The target was a helix-turn-helix transcriptional regulator from Campylobacter.

Target sequence: MENKNLNKWLNAKQLRAYLGGISQATLWRYYKRDGKLPQPKRISKSILLWNINEVNQKLGLTSEAETAQGDENER

Starting antibody Fv (heavy chain H: and light chain L:, each numbered sequentially): VH: EVQLVQSGAEVKKPGESLKISCKGSGYTFTFYAIGWVRQMPGKGLEWMGLIHPRLSLAEYSPSFQGQVTISADKSITTAYLQWSSLKASDTAMYYCARGNDSNARIPSSWGQGTLVTVSS VL: DIVMTQTPLSSPVTLGQPASISCRSSQSLLDSDGITQLSWLQQRPGQPPRLLIYEASNRASGVPDRFSGSGAGTDFTLKISRVEAEDVGVYYCMQGTQEPPTFGGGTKVEIK

Predicted complex (target, then binder):
């Protein structure tokens, strides 16, 4: 069983929420103009998906470490 | 309960540096942006900018670009606003506010404010 | 930047009577998701601001139903159906459609 931690794919709305409620214009700026996010996978002309692991890697995040620290504070 | 607790009031002289803090609790810190709002004595509200902690990137209103630094330390769920060289015109109340889950610019929760007084 | 203009600057109101505050934006506040990003904030004397209304007409949690927001495009209204003593303070409109977010100048509500 290769890659038990399957990559999760987010559409634009899900990615904007994941990044803290950024606007569509900010998302476009970050991935198209500024190179701060990975390029999406194109499913169709109107459907773009981002791999969450690639997003985290581009931003220098580790989802397990960040989630654990944040969740501890919520408790 | 979502809480934003800001550092205490500051009395400073022109030219001094300052870093004030906003500690968030009761929610997952990296899911929400923290904005900073200035209120000069007797005046209205001014948006200064925000930090998206998951992005580690700050955005500034044009009149504050280059005037302050906005940052966050995710390990202690704290956002910061800092000046390298204070001016008397920086005398104001400073609020932090957390965005909601879909729009960083809907300030759903507010800190208590930090009064900064800069006088010669 | 989107300019937000509030009227009136001051609204003295008899206790139990309605109050109405207007906010006008220099551009449409409809965002790319089809949502009008107009919020109303209340700042009671000596307190931080508090969110009352978001997306033009949605009351935030814990806000009494005497507060209502309406409007579309560039013209928005906050109404208080029956002003109570605790409603004294300054009310701000705020747009979140375009960066940077911007505030109206505020409207002071007071009991006469």
């Amino acid at each position: 069983m290769e890659n038990k931690n399957l990559n999760k794919w987010l559409n634009a709305k899900q990615l904007r929420a994941y990044l803290g409620g950024i606007s569509q214009a900010t998302l476009w700026r970050y991935y198209k103009r500024d190179g701060k996010l990975p390029q999406p996978k194109r499913i169709s002309k109107s459907i773009l998906l981002w791999n969450i692991n690639e997003v985290n890697q581009k931003l220098g995040l580790t989802s397990e470490a960040e989630t654990a620290q944040g969740d501890e504070n919520e408790r | 309960e979502v809480q934003l607790v800001q550092s205490g009031a500051e009395v400073k002289k022109p030219g001094e540096s300052l870093k004030i803090s906003c500690k968030g609790s009761g929610y997952t810190f990296t899911f929400y942006a923290i904005g900073w709002v200035r209120q000069m004595p007797g005046k209205g509200l001014e948006w200064m900018g925000l930090i998206h902690p998951r992005l580690s990137l700050a955005e500034y209103s044009p009149s504050f670009q280059g005037q302050v630094t906005i940052s966050a330390d995710k390990s202690i769920t704290t956002a910061y606003l800092q000046w390298s060289s204070l001016k008397a015109s920086d005398t104001a109340m400073y609020y932090c506010a957390r965005g909601n889950d879909s729009n960083a610019r809907i300030p759903s929760s507010w800190g208590q404010g930090t009064l900064v007084t800069v006088s010669s | 930047d989107i300019v937000m203009t509030q009227t009136p600057l001051s609204s003295p109101v008899t206790l139990g009577q309605p109050a109405s505050i207007s906010c006008r934006s220099s551009q449409s506040l409809l965002d790319s998701d089809g949502i009008t990003q107009l919020s109303w904030l209340q700042q009671r004397p000596g307190q931080p601001p508090r969110l009352l209304i978001y997306e033009a007409s949605n009351r935030a949690s814990g806000v009494p139903d005497r507060f209502s927001g309406s409007g579309a495009g560039t013209d928005f209204t906050l109404k208080i159906s029956r002003v109570e003593a605790e409603d004294v303070g300054v009310y701000y409109c705020m747009q979140g459609t375009q960066e940077p977010p911007t505030f109206g100048g505020g409207t002071k509500v007071e009991i006469k």

All structures and binding effects described here, however plausible, were computed rather than measured.

## Design 1: H:R105N

H:R105N, in CDR-H3, performed about as well in silico as the starting antibody, which served as the first template. The arginine had only grazed target G21 and S23, and the asparagine made no lasting contact. Losing a long, positively charged side chain probably cost little because it had been doing little at the interface. The template stayed as it was.

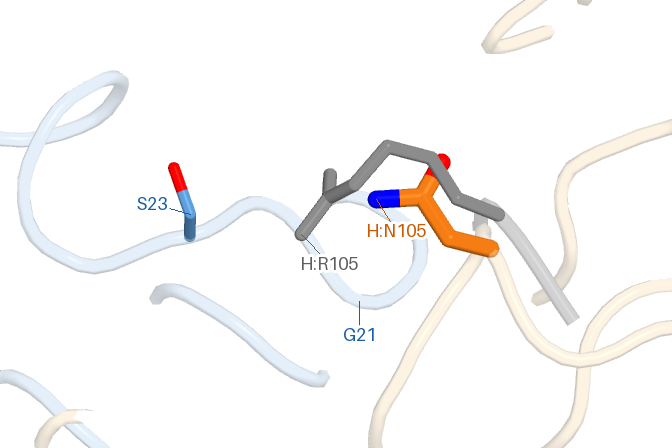
H:R105N near target G21 and S23, with the old side chain in gray, the new one in orange and the target residues in blue. The close-ups each come from a single predicted structure, whose polar contacts are dashed; only those that persist from model to model count as bonds in the text.

## Design 2: H:H52F

The CDR-H2 change H:H52F was expected neither to help nor to hurt. The histidine had rested against target I22, and the larger phenyl ring reached target G20 as well. Elsewhere, however, H:L57 lost its packing against target K36, and H:E59 lost its hydrogen bond to target Y30. The local gain and the nearby losses may have cancelled out. The change was not kept.

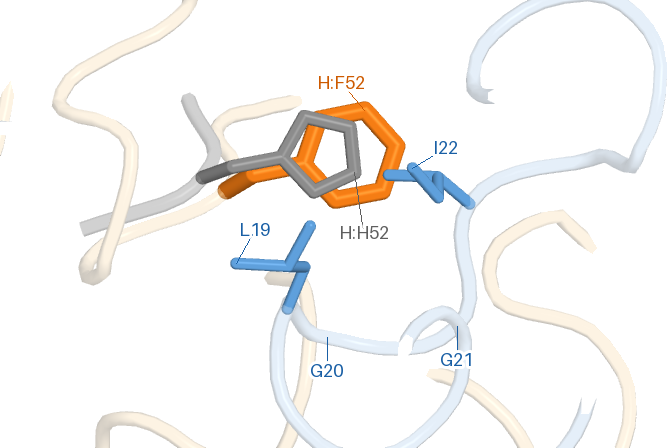
H:H52F with target L19, G20, G21 and I22.

## Design 3: H:R54L

With H:R54L in CDR-H2, the design underperformed the template in silico. The arginine had hydrogen-bonded to the backbone of target Y18, lain against target Y18, L19 and L61, and formed a salt bridge with target E66. Leucine offers a nonpolar surface but neither a charge nor a side-chain hydrogen-bond donor, which is a likely reason for the decline. The variant could not be placed reliably on the target, so its own contacts were unknown. H:R54 was retained.

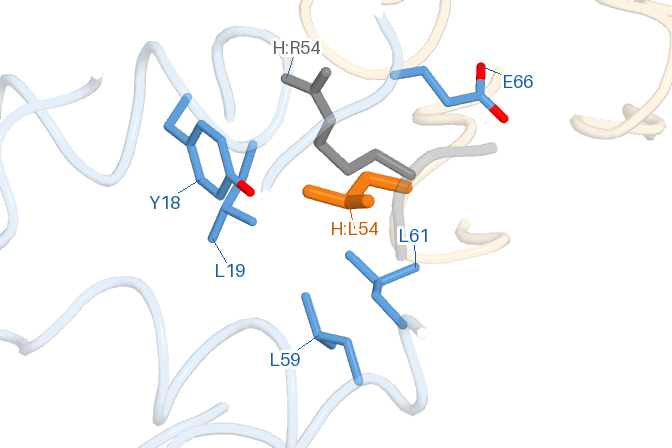
H:R54L with target Y18, L19, L59, L61 and E66.

## Design 4: H:H52Y

H:H52Y, in CDR-H2, outperformed the template in silico by a wide margin. Where the histidine had met only target I22, the tyrosine lay against both G20 and I22. Glycine has no side chain, so it leaves the backbone of this target loop open to a flat ring.

Phenylalanine had reached the same residues without benefit, which pointed to the tyrosine hydroxyl as the important difference. No hydrogen bond from that group was seen, and its role remained unclear. One possible contribution was that tyrosine preserved the H:L57 and H:E59 contacts that phenylalanine had disturbed. This design became the template.

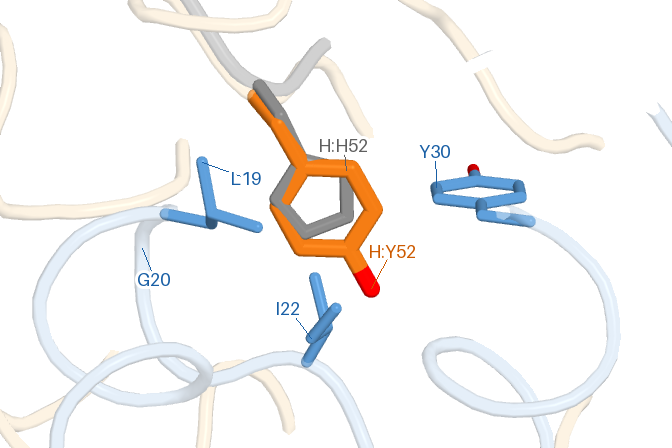
H:H52Y with target L19, G20, I22 and Y30.

## Design 5: L:D33W

In CDR-L1, L:D33W was expected to hurt binding severely. The aspartate had formed a salt bridge with R16, on a target helix, and the tryptophan variant gave no dependable binding geometry. A bulky, neutral ring cannot replace that charge pairing, and it may also have been hard to accommodate. The template kept L:D33.

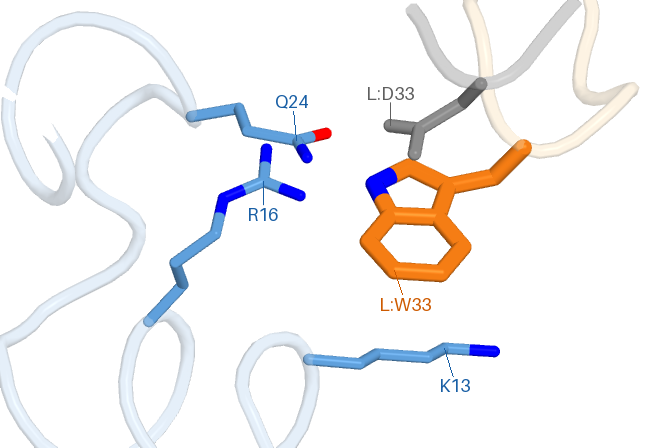
L:D33W with target K13, R16 and Q24.

## Design 6: H:E59I

The design carrying H:E59I, in CDR-H2, greatly underperformed in silico. The glutamate had made a salt bridge with target R29 and a hydrogen bond with target Y30, whereas the isoleucine merely brushed target T26. The antibody also shifted on the target, and H:L57 came away from target K36. The carboxylate therefore seemed to help hold the loop in position against this helix, through polar contacts that a hydrocarbon side chain cannot make. The change was dropped.

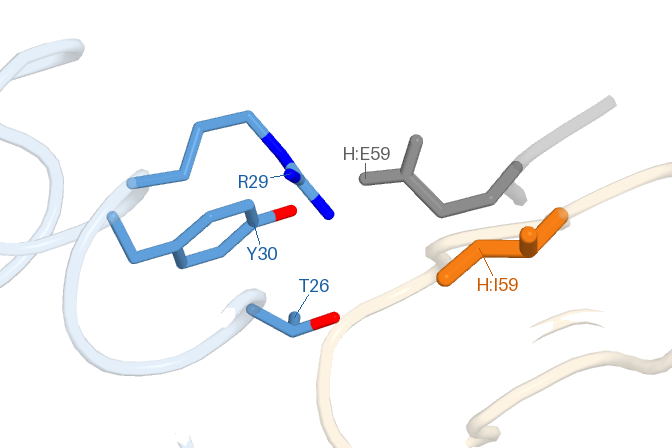
H:E59I with target T26, R29 and Y30.

## Design 7: H:N103T

H:N103T, a CDR-H3 change, was expected to hurt considerably. Asparagine and threonine both made only glancing contact with target G21, and H:R105 even gained packing against target S23. The contacts did not explain the result. Threonine branches close to the backbone and might have suited the loop's shape less well, but that was conjecture. H:N103 stayed.

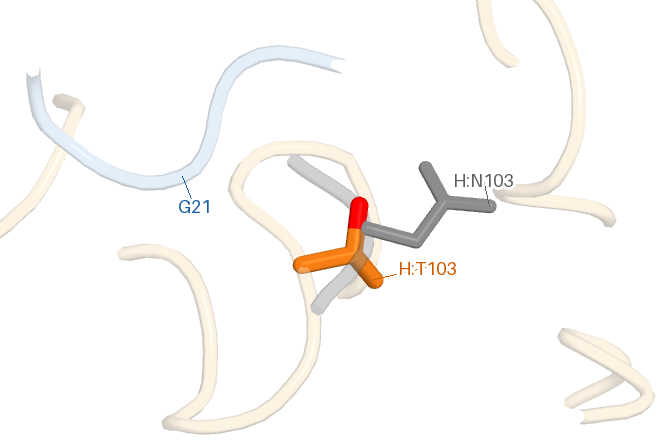
H:N103T beside target G21.

## Design 8: L:S32R

After the change L:S32R in CDR-L1, the antibody underperformed heavily in silico. The serine had just skimmed target Q24, and no trustworthy placement emerged for the arginine variant. So light a contact could hardly account for the loss. A long, positive side chain may have crowded the site, or interfered with the pairing of neighbouring L:D33 with target R16. The template was unchanged.

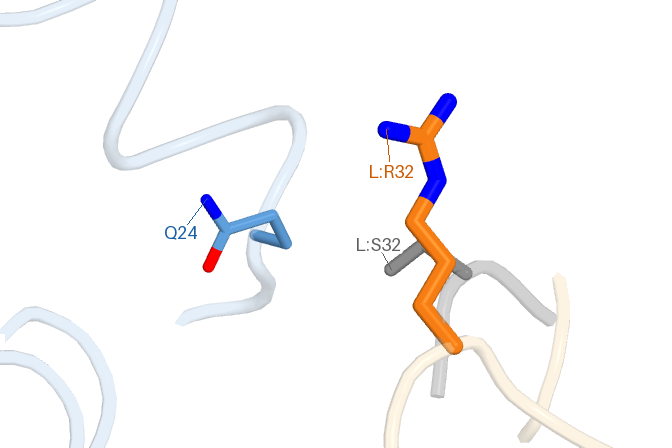
L:S32R beside target Q24.

## Design 9: H:R54F

H:R54F, in CDR-H2, was expected to hurt binding badly. In this template, the arginine donated a hydrogen bond to the backbone of target Y18 and leaned on target Y18, L19 and L61. The modelled complex with phenylalanine was too uncertain to read. Since both an aliphatic and an aromatic replacement had now fallen short, nonpolar bulk alone appeared insufficient here, and the arginine's polar tip probably mattered. H:R54 was again retained.

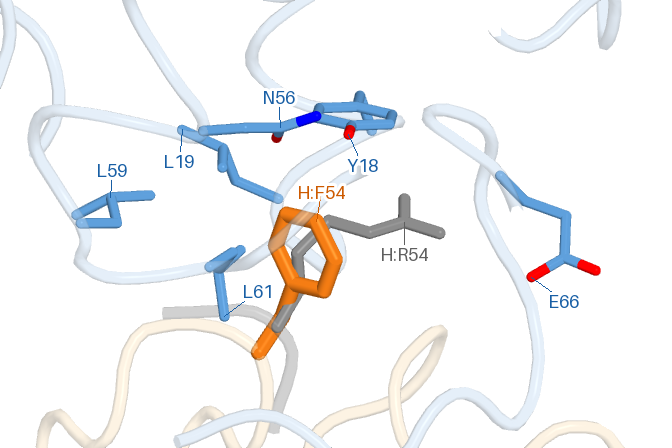
H:R54F with target Y18, L19, N56, L59, L61 and E66.

## Design 10: H:F31A

The CDR-H1 change H:F31A outperformed the template in silico. The phenylalanine had sat against target Y18, while the alanine had only faint contact with target A17, G20 and Q69. Because packing was given up, the contacts offered no direct explanation. Perhaps the large ring had been an awkward fit, and a methyl group let the surrounding surfaces settle more easily. H:F31A joined H:H52Y in the template.

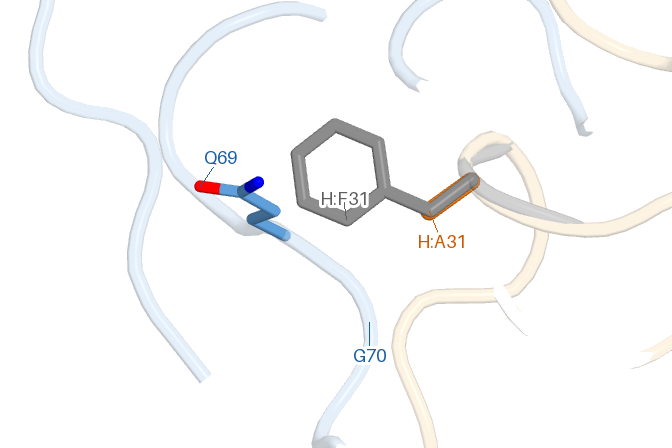
H:F31A near target Q69 and G70, with the old binder laid onto the new pose.

## Design 11: H:L55I

With H:L55I in CDR-H2, the design underperformed in silico. The leucine had nestled among target L19, Y30 and L59. Isoleucine kept the contacts with Y30 and L59 but lost L19, the antibody moved on the target, and the hydrogen bond from H:E59 to target Y30 disappeared. The two side chains are equal in size and differ in where they branch, so this hydrophobic patch seemed sensitive to shape. The leucine stayed.

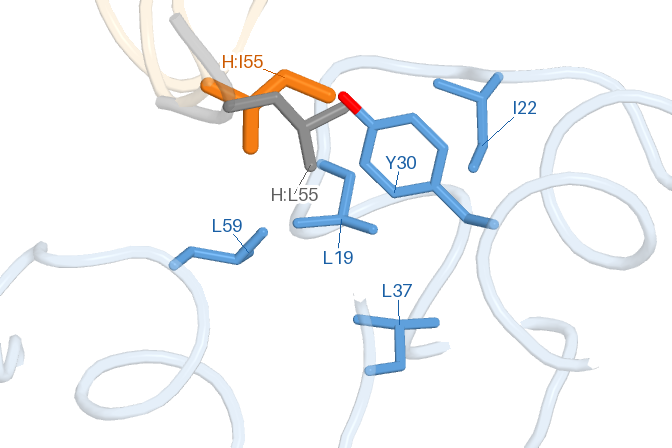
H:L55I with target L19, I22, Y30, L37 and L59.

## Design 12: H:N103H

In CDR-H3, H:N103H was expected to hurt. Histidine, like asparagine, scarcely reached target G21. The differences lay elsewhere: H:R54 gained packing against target L19, and H:E59 traded its hydrogen bond with target Y30 for one with T26. That exchange might have contributed, but it had not occurred with threonine, which also did worse. A role for asparagine in shaping the loop would fit both results, although the contacts did not establish one. The change was set aside.

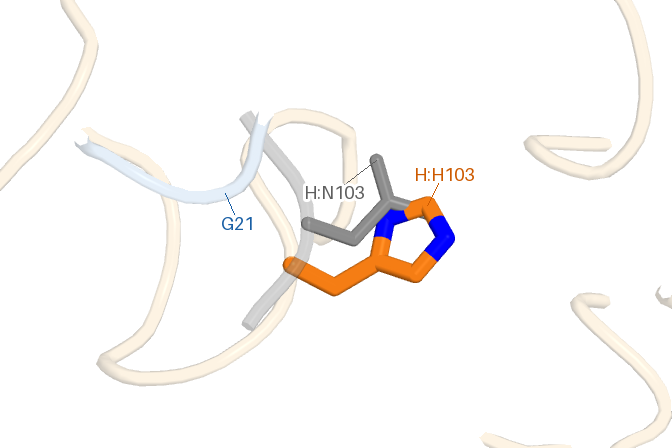
H:N103H beside target G21.

## Design 13: H:L57E

H:L57E, in CDR-H2, was expected to help binding. The leucine had lain against target Y30 and K36. Glutamate kept that packing and added a salt bridge with K36. Its methylene groups apparently supplied enough nonpolar surface to stand in for leucine, while its carboxylate matched the lysine's charge. The change was carried into the template alongside H:F31A and H:H52Y.

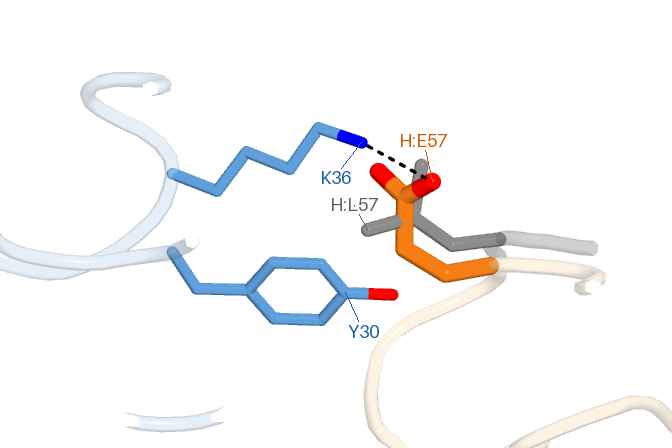
H:L57E with target Y30 and K36.

## Design 14: H:I106T

The design with H:I106T, in CDR-H3, came out roughly level with the template in silico. Neither isoleucine nor threonine held any persistent contact with the target, which probably explained why a smaller, more polar side chain made so little difference. The template kept H:I106.

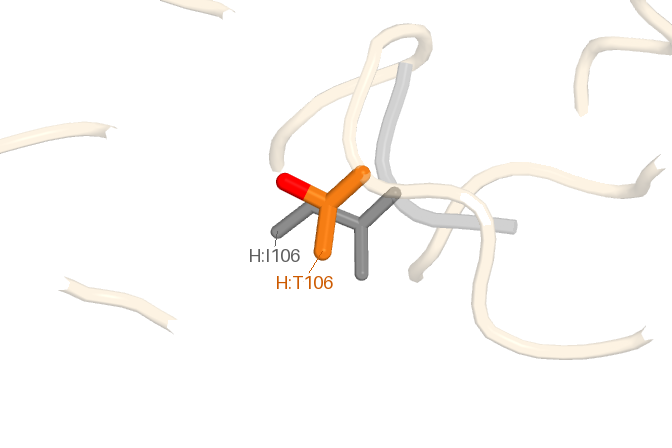
H:I106T, with no target residue close enough to be drawn.

## Design 15: H:S102K

H:S102K, in CDR-H3, was expected to leave binding about the same. Serine and lysine each made only marginal contact with target G21. The added positive charge formed no salt bridge with the target, and the extra length was apparently tolerated. The change was not adopted.

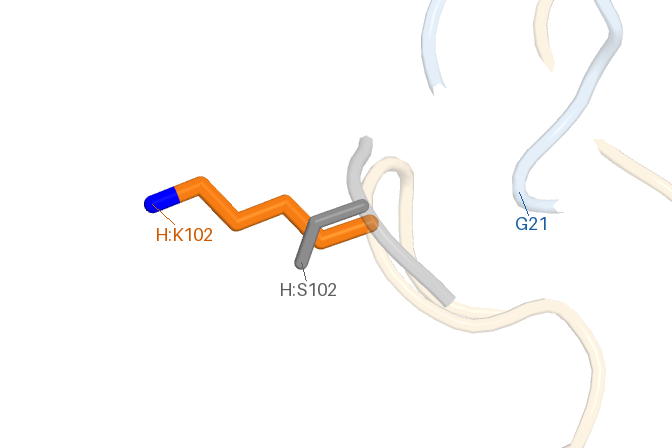
H:S102K beside target G21.

## Final design and target preferences

The best design overall was design 13, which combined H:F31A, H:H52Y and H:L57E. It far outperformed the starting antibody in silico, and its interface was predicted with confidence.

Final sequence: VH: EVQLVQSGAEVKKPGESLKISCKGSGYTFTAYAIGWVRQMPGKGLEWMGLIYPRLSEAEYSPSFQGQVTISADKSITTAYLQWSSLKASDTAMYYCARGNDSNARIPSSWGQGTLVTVSS VL: DIVMTQTPLSSPVTLGQPASISCRSSQSLLDSDGITQLSWLQQRPGQPPRLLIYEASNRASGVPDRFSGSGAGTDFTLKISRVEAEDVGVYYCMQGTQEPPTFGGGTKVEIK

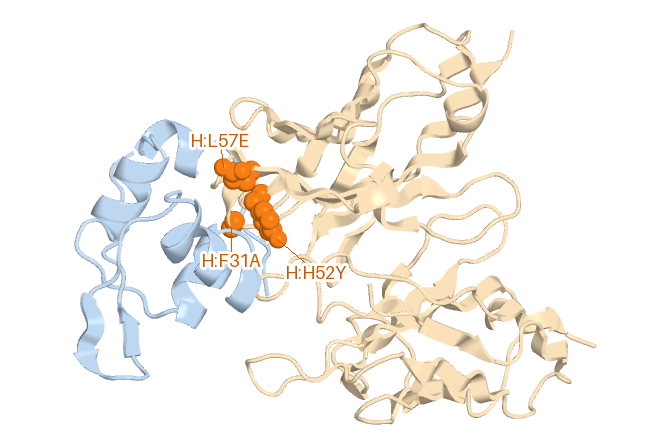
The whole final complex, with the target in pale blue, the binder in pale orange and the side chains that differ from the start as orange spheres.

CDR-H2 carried most of the modelled interface. There the predictions favored tyrosine at H:52, over histidine or phenylalanine, against target G20 and I22. They favored arginine at H:54, reaching the backbone of target Y18 and the charge of E66, and leucine at H:55, fitted against target L19, Y30 and L59.

Acidic side chains were preferred opposite the target's basic ones: H:E57 for K36, H:E59 for R29 and L:D33 for R16. At H:31, the small alanine was favored over phenylalanine. The final model also showed a backbone hydrogen bond between H:A104 and target G21, a hydrogen bond between L:E99 and target T26, and framework H:T77 against target Q69, though none of these positions was varied.

The predictions were largely indifferent to the changes tried at H:S102, H:R105 and H:I106. They argued against nonpolar replacements for H:R54, H:E59 or L:D33, and against isoleucine at H:55. They also favored keeping H:N103 over threonine or histidine, and L:S32 over arginine, even though both residues made little contact with the target.